Side-chain changes in a minibinder against a response regulator receiver domain

The target is a response regulator receiver domain protein from Lactobacillales. Its binding site combines a largely nonpolar helical surface, rich in methionine and leucine, with several acidic residues and neighboring loops.

Target sequence: MRILVAEDEIDLAEALKMMLEMQKYSVEMVHDGEDALFYAESTPYDLILLDVMMPKKSGIEVVRELRSNGIHTPVLMLTAKSQLEDKVTGLEEGADDYLTKPFEGAELLARVKSLLRRPNVFVASVMTLGNVELNRDTFTMMTSKGQVLLNNKEFQLMEYFMMNSNQVLSTDLIMEKVWGLDSEAEINVVWVNISSLRKKLATIEADVTIKSARGLGYQLVVESAAN

The starting design is a helical minibinder of 79 residues: SARERLREETEAARVFLQLLKEAKAGGETAAALKRKVEAADVKSLEVKNRSIFLLASAKDNEEGFFLLLNFFLGVFSQQ

A model of the two together, with the target as the first chain:
């Protein structure tokens, strides 16, 4: 899960980043509205924390432009108590929730978790392909024969394969989608996580396999039933 | 003044946030961090004494770091 923090007060931005990183989120910071817009348009973040008052562009202007450009990344607005009109305007322009300053870490984390679960229209809690069920709420992958727990990267990788079943996905595309363009990880992490997924799929007697397409990438396919 | 007091609190919390950042990166304990906070020369004794209390009250390192960071969020978000 990748979060963009747009906050012009450096001390607050650093504290927000540290709090979110303690919860195992990946966090990038920007300190004005122009950078907020540029980063949010350039990188597929899972959530944006967006201060209303920033240099160059306000948070309200940023969310308006994101929505007008077809970008629907969840937005949590950070507002001062005296800015009731900004709360209404931010929600009308497409913000998803707001958090009033001053706030506590527990409230921040509860709203972040709520928004990260919310893409209800296109993302179900459970995905199915063949005999495999993938549960986003529990990070489990299961069949009638058993279940296994996935770590965060294994889950994202399996989800990406299931959304694009039967398509050949290049190693570079997988790296970009799951690890991101600015990842510190080396390309070998794709192979390591595919190897782990193959083993876990075999453990639960899944009827899907991750096939290598020589020189092209990887492909999730449903095997024909022998019955 | 209230403005001067907030400035002093923010400055102290900034110093301690940097110490917390270094402690996490270095794998230090909450007790080691508490000793560094005790030794720090800052103008806000209220922020210093509160930080010491939170670190001393914690059950383990992760709780100590969380309690302290939660306190700093409160200080920094008062603008």
């Amino acid at each position: 899960m990748r979060i963009l923090v747009a906050e012009d007060e450096i001390d607050l931005a650093e504290a927000l980043k540290m709090m979110l990183e303690m919860q195992k989120y990946s966090v990038e910071m920007v300190h004005d509205g122009e950078d907020a817009l540029f980063y949010a348009e350039s990188t597929p973040y899972d959530l944006i924390l967006l201060d209303v008052m920033m240099p160059k562009k306000s948070g309200i202007e940023v969310v308006r432009e994101l929505r007008s450009n077809g970008i629907h990344t969840p937005v949590l607005m950070l507002t001062a108590k005296s800015q009731l009109e900004d709360k209404v305007t931010g929600l009308e322009e497409g913000a998803d929730d707001y958090l009033t300053k001053p706030f506590e870490g527990a409230e921040l984390l509860a709203r972040v978790k709520s928004l990260l679960r919310r893409p209800n229209v296109f993302v179900a809690s459970v995905m199915t392909l063949g005999n495999v069920e993938l549960n986003r709420d529990t990070f489990t992958m299961m069949t009638s024969k058993g279940q296994v727990l996935l770590n965060n990267k294994e889950f994202q990788l399996m989800e990406y394969f299931m959304m694009n079943s039967n398509q050949v996905l290049s190693t570079d595309l997988i790296m970009e989608k799951v690890w991101g363009l600015d990842s510190e990880a080396e390309i070998n992490v794709v192979w390591v996580n595919i190897s782990s997924l193959r083993k876990k799929l075999a453990t639960i007697e899944a009827d899907v396999t991750i096939k290598s397409a020589r020189g092209l990438g990887y492909q999730l396919v449903v095997e024909s039933a022998a019955n | 003044s209230a403005r001067e007091r907030l400035r002093e609190e923010t400055e102290a919390a900034r110093v301690f946030l940097q110490l917390l950042k270094e402690a996490k990166a270095g794998g230090e304990t909450a007790a080691a961090l508490k000793r560094k906070v005790e030794a720090a020369d800052v103008k806000s004794l209220e922020v210093k004494n509160r930080s010491i209390f939170l670190l001393a009250s914690a059950k383990d390192n992760e709780e100590g770091f969380f309690l302290l960071l939660n306190f700093f969020l409160g200080v920094f978000s008062q603008q």

The binder's first helix lies against target Asp11, Glu14, Ala15 and Met18. Its fourth helix covers target Leu12, Ala15, Leu16 and Met19 and reaches the stretch from Lys101 to Gly105. All structures and binding effects described here are computed estimates that only experiments could confirm. Each mutant is compared with the reference, meaning the best design so far, which is initially the starting design.

The first mutant changes arginine 14 to histidine in the binder's first helix, where the arginine rests on target Asp11 and forms a salt bridge with it. Predicted affinity improves, and this mutant becomes the reference. His14 stays against Asp11 and makes a hydrogen bond to it. Elsewhere, binder Phe66 gains contact with target Met22, and binder Gln79 stops packing against target Glu9. A shorter, less flexible side chain may engage the aspartate with less freedom to lose.

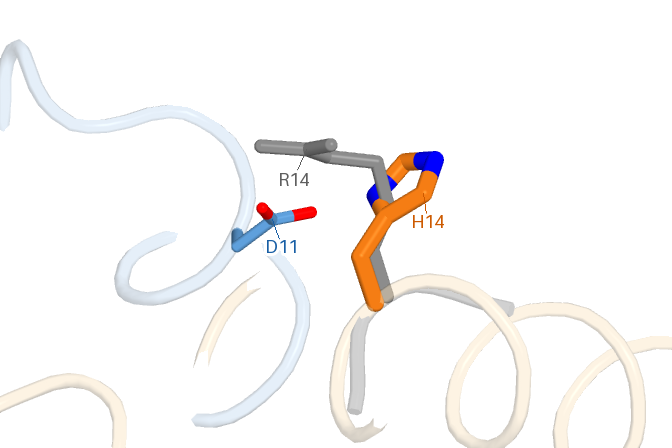
Arginine 14 to histidine beside target Asp11, with the old side chain in gray, the new one in orange and the target in blue. Dashes in these pictures mark polar contacts in a single prediction; a bond that most other predictions lack is treated as absent in the text.

Leucine 69 to methionine alters a fourth-helix residue that sits against target Ala15, Met18 and Met19. With this change, the binder is expected to bind far less readily, so the reference stands. Met69 keeps Ala15 and Met18 but trades Met19 for Met22. Both side chains are hydrophobic, which suggests that shape matters here: branched leucine probably fills the space better than a flexible, unbranched chain.

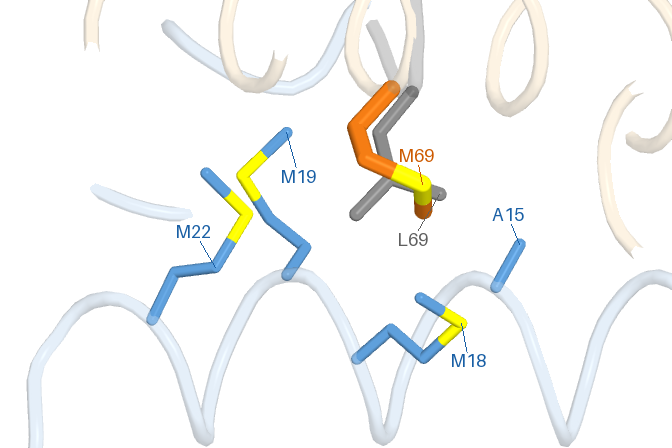
Leucine 69 to methionine, with target Ala15, Met18, Met19 and Met22.

In the first helix, leucine 17 to tyrosine replaces a side chain that touches target Asp11 in the reference. According to the structural model, binding decreases sharply, and the change is dropped. Tyr17 lies against target Glu14, Ala15 and Met18 and forms a hydrogen bond to the Glu14 backbone. New contacts need not be favorable overall, and the large ring may be hard to accommodate between the helices.

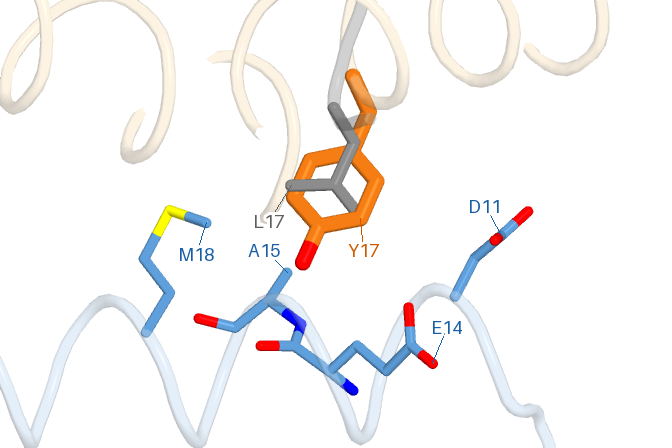
Leucine 17 to tyrosine, with target Asp11, Glu14, Ala15 and Met18.

Threonine 10 to lysine changes a first-helix position with no lasting target contact. Computed affinity improves, and Lys10 joins His14 in the reference. The lysine makes no stable contact either, although binder Leu69 picks up target Met22, binder Leu73 reaches target Phe103, and binder Phe66 loses Met22. The contacts offer no direct explanation; longer-range attraction to the site's acidic residues is one possibility.

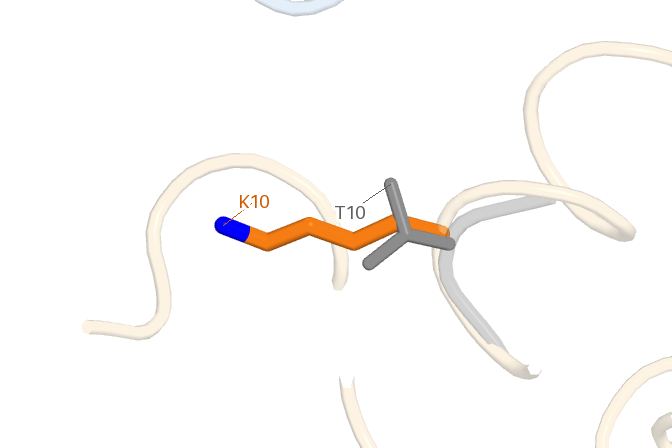
Threonine 10 to lysine, with no target residue near enough to draw.

Alanine 56 to serine falls in the binder's third helix, where the alanine has no steady partner on the target. The mutant is predicted to bind as before and is not kept. Ser56 also stays out of the interface, so its hydroxyl probably has nothing to contribute there.

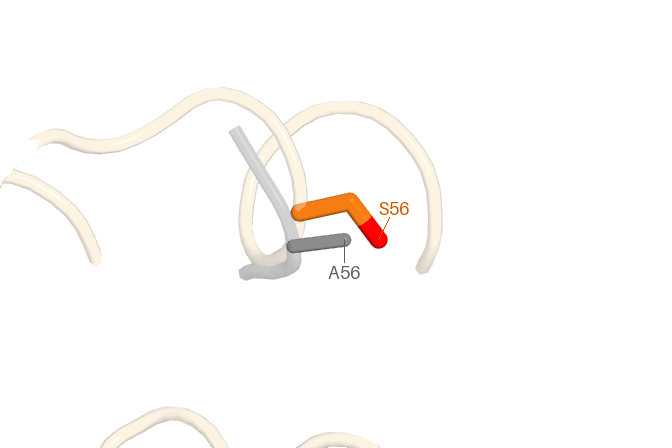
Alanine 56 to serine, with no target residue within drawing range.

Phenylalanine 66 to tyrosine adds a hydroxyl to a fourth-helix ring that rests on target Met19 and Leu109. In the model, binding is essentially unaffected, and Phe66 stays. The tyrosine holds on to Met19 but loses Leu109, suggesting that either ring can provide adequate cover for this nonpolar patch.

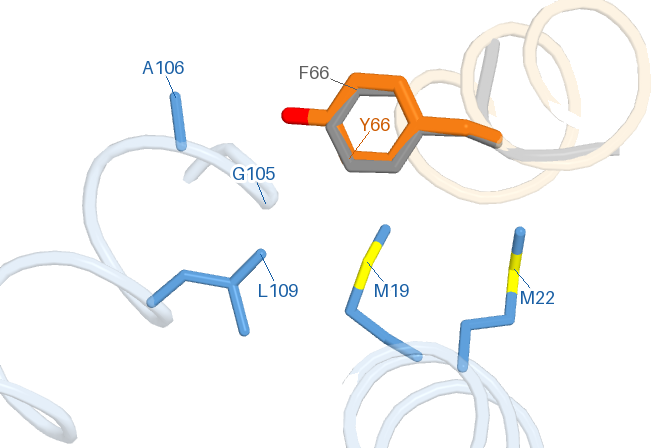
Phenylalanine 66 to tyrosine, with target Met19, Met22, Gly105, Ala106 and Leu109.

Further along that helix, phenylalanine 76 to tyrosine modifies a ring lying against target Asp11, Leu12 and Ala15. Predicted affinity is compromised, so the reference keeps Phe76. Tyr76 touches the same residues, but packing is lost elsewhere: binder Leu69, Leu73 and Ser77 part from target Met22, Phe103 and Leu12, respectively. The added hydroxyl may fit poorly here and shift how the helix sits.

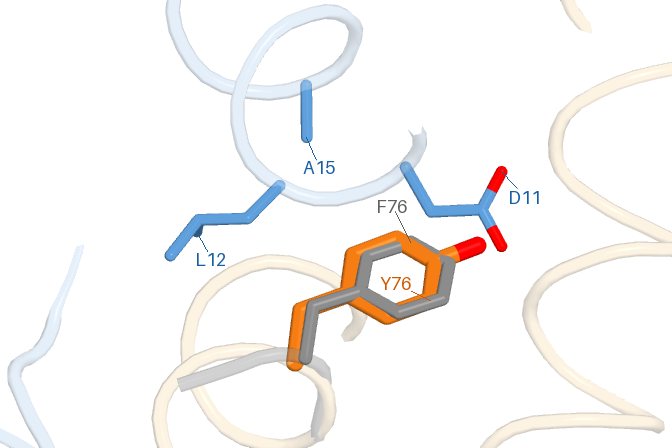
Phenylalanine 76 to tyrosine, with target Asp11, Leu12 and Ala15.

Glutamine 18 to lysine places a positive charge on the first helix, where the glutamine only grazes target Asp11. The binder is expected to bind about as readily as before, and Gln18 remains. Lys18 finds no lasting target contact. Simply putting a charge near an acidic residue does not seem enough to create a useful pair.

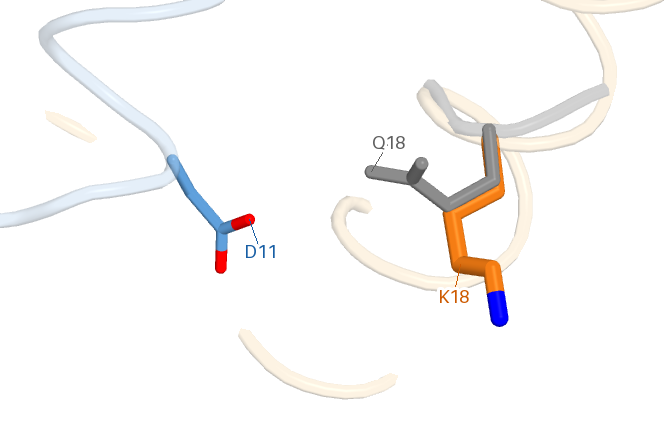
Glutamine 18 to lysine, with target Asp11.

Phenylalanine 65 to tyrosine changes a fourth-helix residue in marginal contact with target Met22. The structural model shows little effect on binding, and the change is set aside. Tyr65 settles more fully against Met22, but this contact may be too peripheral to matter much.

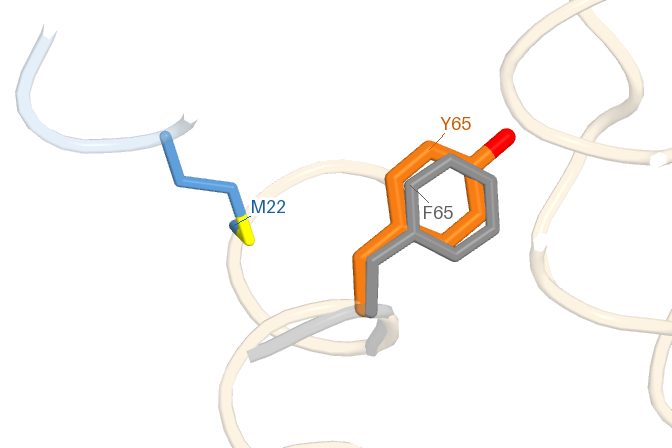
Phenylalanine 65 to tyrosine, with target Met22.

Leucine 69 to methionine is now tested in the reference that carries Lys10, where the leucine touches target Ala15, Met18, Met19 and Met22. Computed affinity is compromised, and Leu69 is retained. Met69 again lacks the Met19 contact, while binder Phe66 gains target Met22 and binder Leu73 loses target Phe103. A setback in both backgrounds strengthens the inference that leucine's fit against Met19 is valuable.

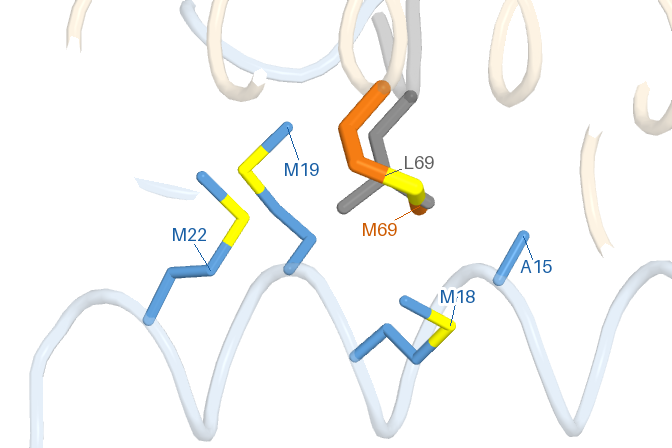
Leucine 69 to methionine, shown among target Ala15, Met18, Met19 and Met22.

Leucine 73 to isoleucine rearranges a fourth-helix side chain nestled among target Ala15, Leu16, Met19 and Phe103. The binder is now predicted to bind more readily, and this mutant becomes the reference. Ile73 keeps all those partners and adds target Gly105. Binder Lys24 also meets target Met18, while binder Leu69 loses target Met22. Isoleucine is the same size as leucine but branches nearer the backbone, which may suit the space beside a glycine, the smallest residue.

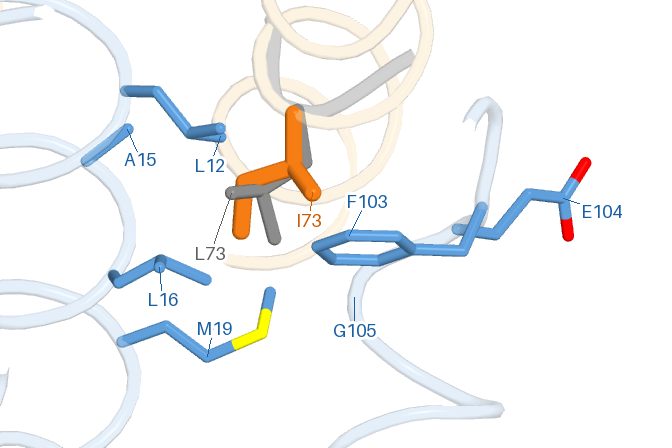
Leucine 73 to isoleucine, with target residues including Ala15, Leu16, Met19, Phe103 and Gly105.

Serine 77 to threonine adds a methyl group at the end of the fourth helix. The serine contacts target Leu12, Lys101, Pro102 and Phe103 and hydrogen-bonds to the Phe103 backbone. According to the model, binding is about the same, so Ser77 stays. Thr77 reproduces these interactions, probably because it keeps the hydroxyl and there is room for the methyl.

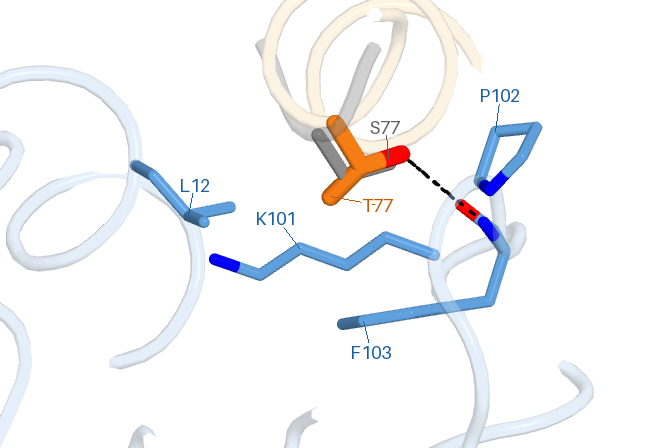
Serine 77 to threonine, with target Leu12, Lys101, Pro102 and Phe103.

Lysine 24 to glutamine removes the charge from a first-helix residue that leans on target Met18. Predicted affinity is essentially unaltered, and Lys24 is kept. Gln24 only brushes target Met18 and Met22, while binder Leu17 gains contact with target Glu14 and Met18. Either the lysine contributes little or the new packing makes up for it.

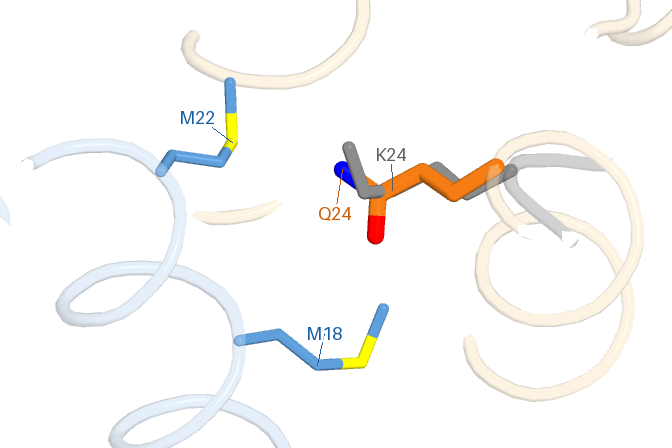
Lysine 24 to glutamine, with target Met18 and Met22.

Glutamine 78 to methionine lies in the binder's short tail, where the glutamine rests against target Pro102. The mutant is expected to bind as before and is not carried forward. Met78 touches the same proline and nothing new, so a more hydrophobic side chain appears to have little extra surface to bury.

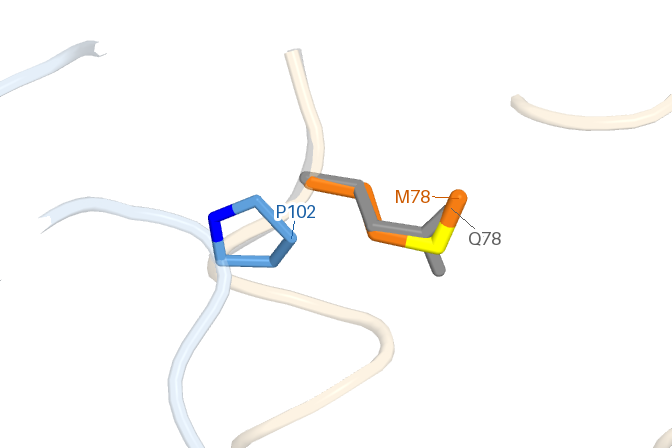
Glutamine 78 to methionine, with target Pro102.

Phenylalanine 65 to isoleucine removes a fourth-helix ring that, in the current reference, lies against target Met22. Modelled binding is about the same, and Phe65 remains. Ile65 still reaches Met22. Binder Ile73 gains target Leu12, while binder Leu17 and Lys24 lose target Ala15 and Met18, respectively. Together with the tyrosine mutant, this suggests that position 65 accepts varied hydrophobic shapes.

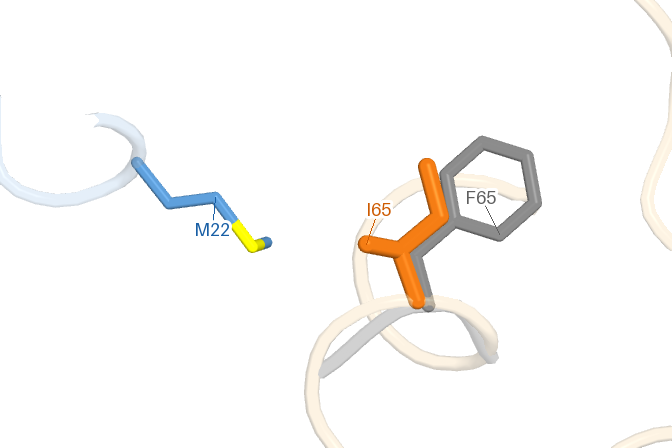
Phenylalanine 65 to isoleucine, with target Met22.

Phenylalanine 76 to leucine puts a smaller side chain where the binder's ring covers target Asp11, Leu12 and Ala15. Computed affinity is roughly unaltered, leaving the reference in place. Leu76 keeps Asp11 and Leu12 but loses Ala15, and binder Gln18 forms a hydrogen bond to target Glu14, which may compensate. Since leucine is tolerated and tyrosine is not, a nonpolar tip seems to matter more here than an aromatic ring.

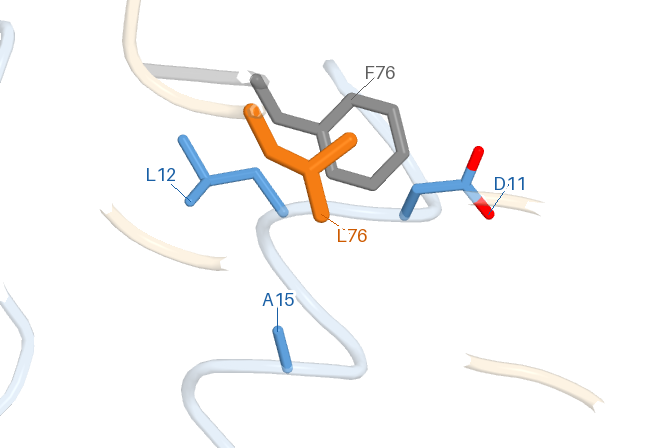
Phenylalanine 76 to leucine, with target Asp11, Leu12 and Ala15.

Asparagine 61 to phenylalanine introduces a ring early in the fourth helix, at a position without persistent target contact. The binder is predicted to bind much as it did, and Asn61 stays. Phe61 does not engage the target either. Binder Leu17 and Phe65 gain target Met18, and binder Lys21 adds packing against target Glu14, while Leu17 loses target Ala15 and binder Lys24 loses Met18. These rearrangements appear to have little net effect.

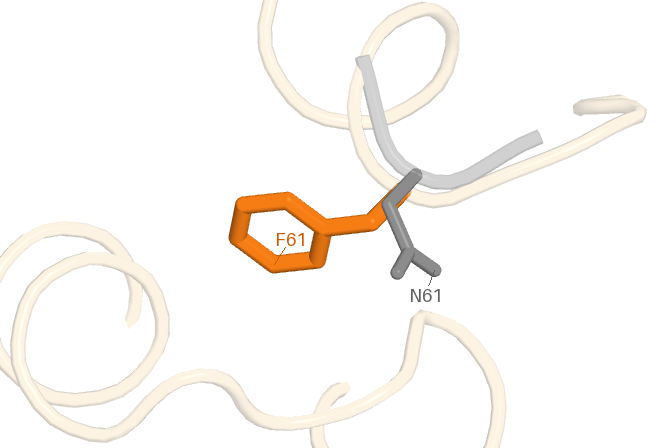
Asparagine 61 to phenylalanine, with no target residue close enough to show.

The best design overall carries threonine 10 to lysine, arginine 14 to histidine and leucine 73 to isoleucine. Its predicted binding is far better than that of the starting design, and its interface is modelled with confidence.

Final sequence: SARERLREEKEAAHVFLQLLKEAKAGGETAAALKRKVEAADVKSLEVKNRSIFLLASAKDNEEGFFLLLNFFIGVFSQQ

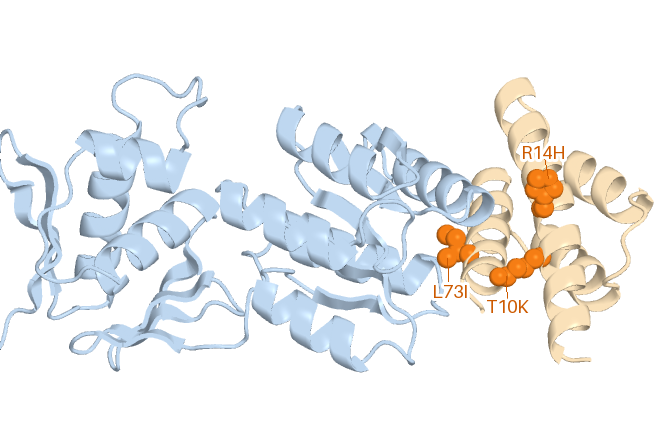
The whole final complex, with the target in pale blue, the binder in pale orange and the side chains that differ from the start as orange spheres.

For this target, the predictions favor a closely fitted nonpolar face on the binder's fourth helix. That means leucine at 69 against target Ala15, Met18 and Met19, isoleucine at 73 reaching target Phe103 and Gly105, and phenylalanine or leucine at 76 over target Leu12. Binder positions 65 and 66 extend this face and tolerate tyrosine. Alongside it, binder Asn70 hydrogen-bonds to the backbone of target Gly105 and Ala106, and serine or threonine at 77 does the same for target Phe103.

On the binder's first helix, the predictions favor histidine at 14 facing target Asp11, leucine at 17 and lysine at 10. Binder Leu20 and Lys21 cover target Met18, with Lys21 also forming a salt bridge to target Glu14, though these positions, like 70, are untested. The changes to avoid are tyrosine at 17 or 76 and methionine at 69, while those tried at 18, 24, 56, 61 and 78 make little predicted difference.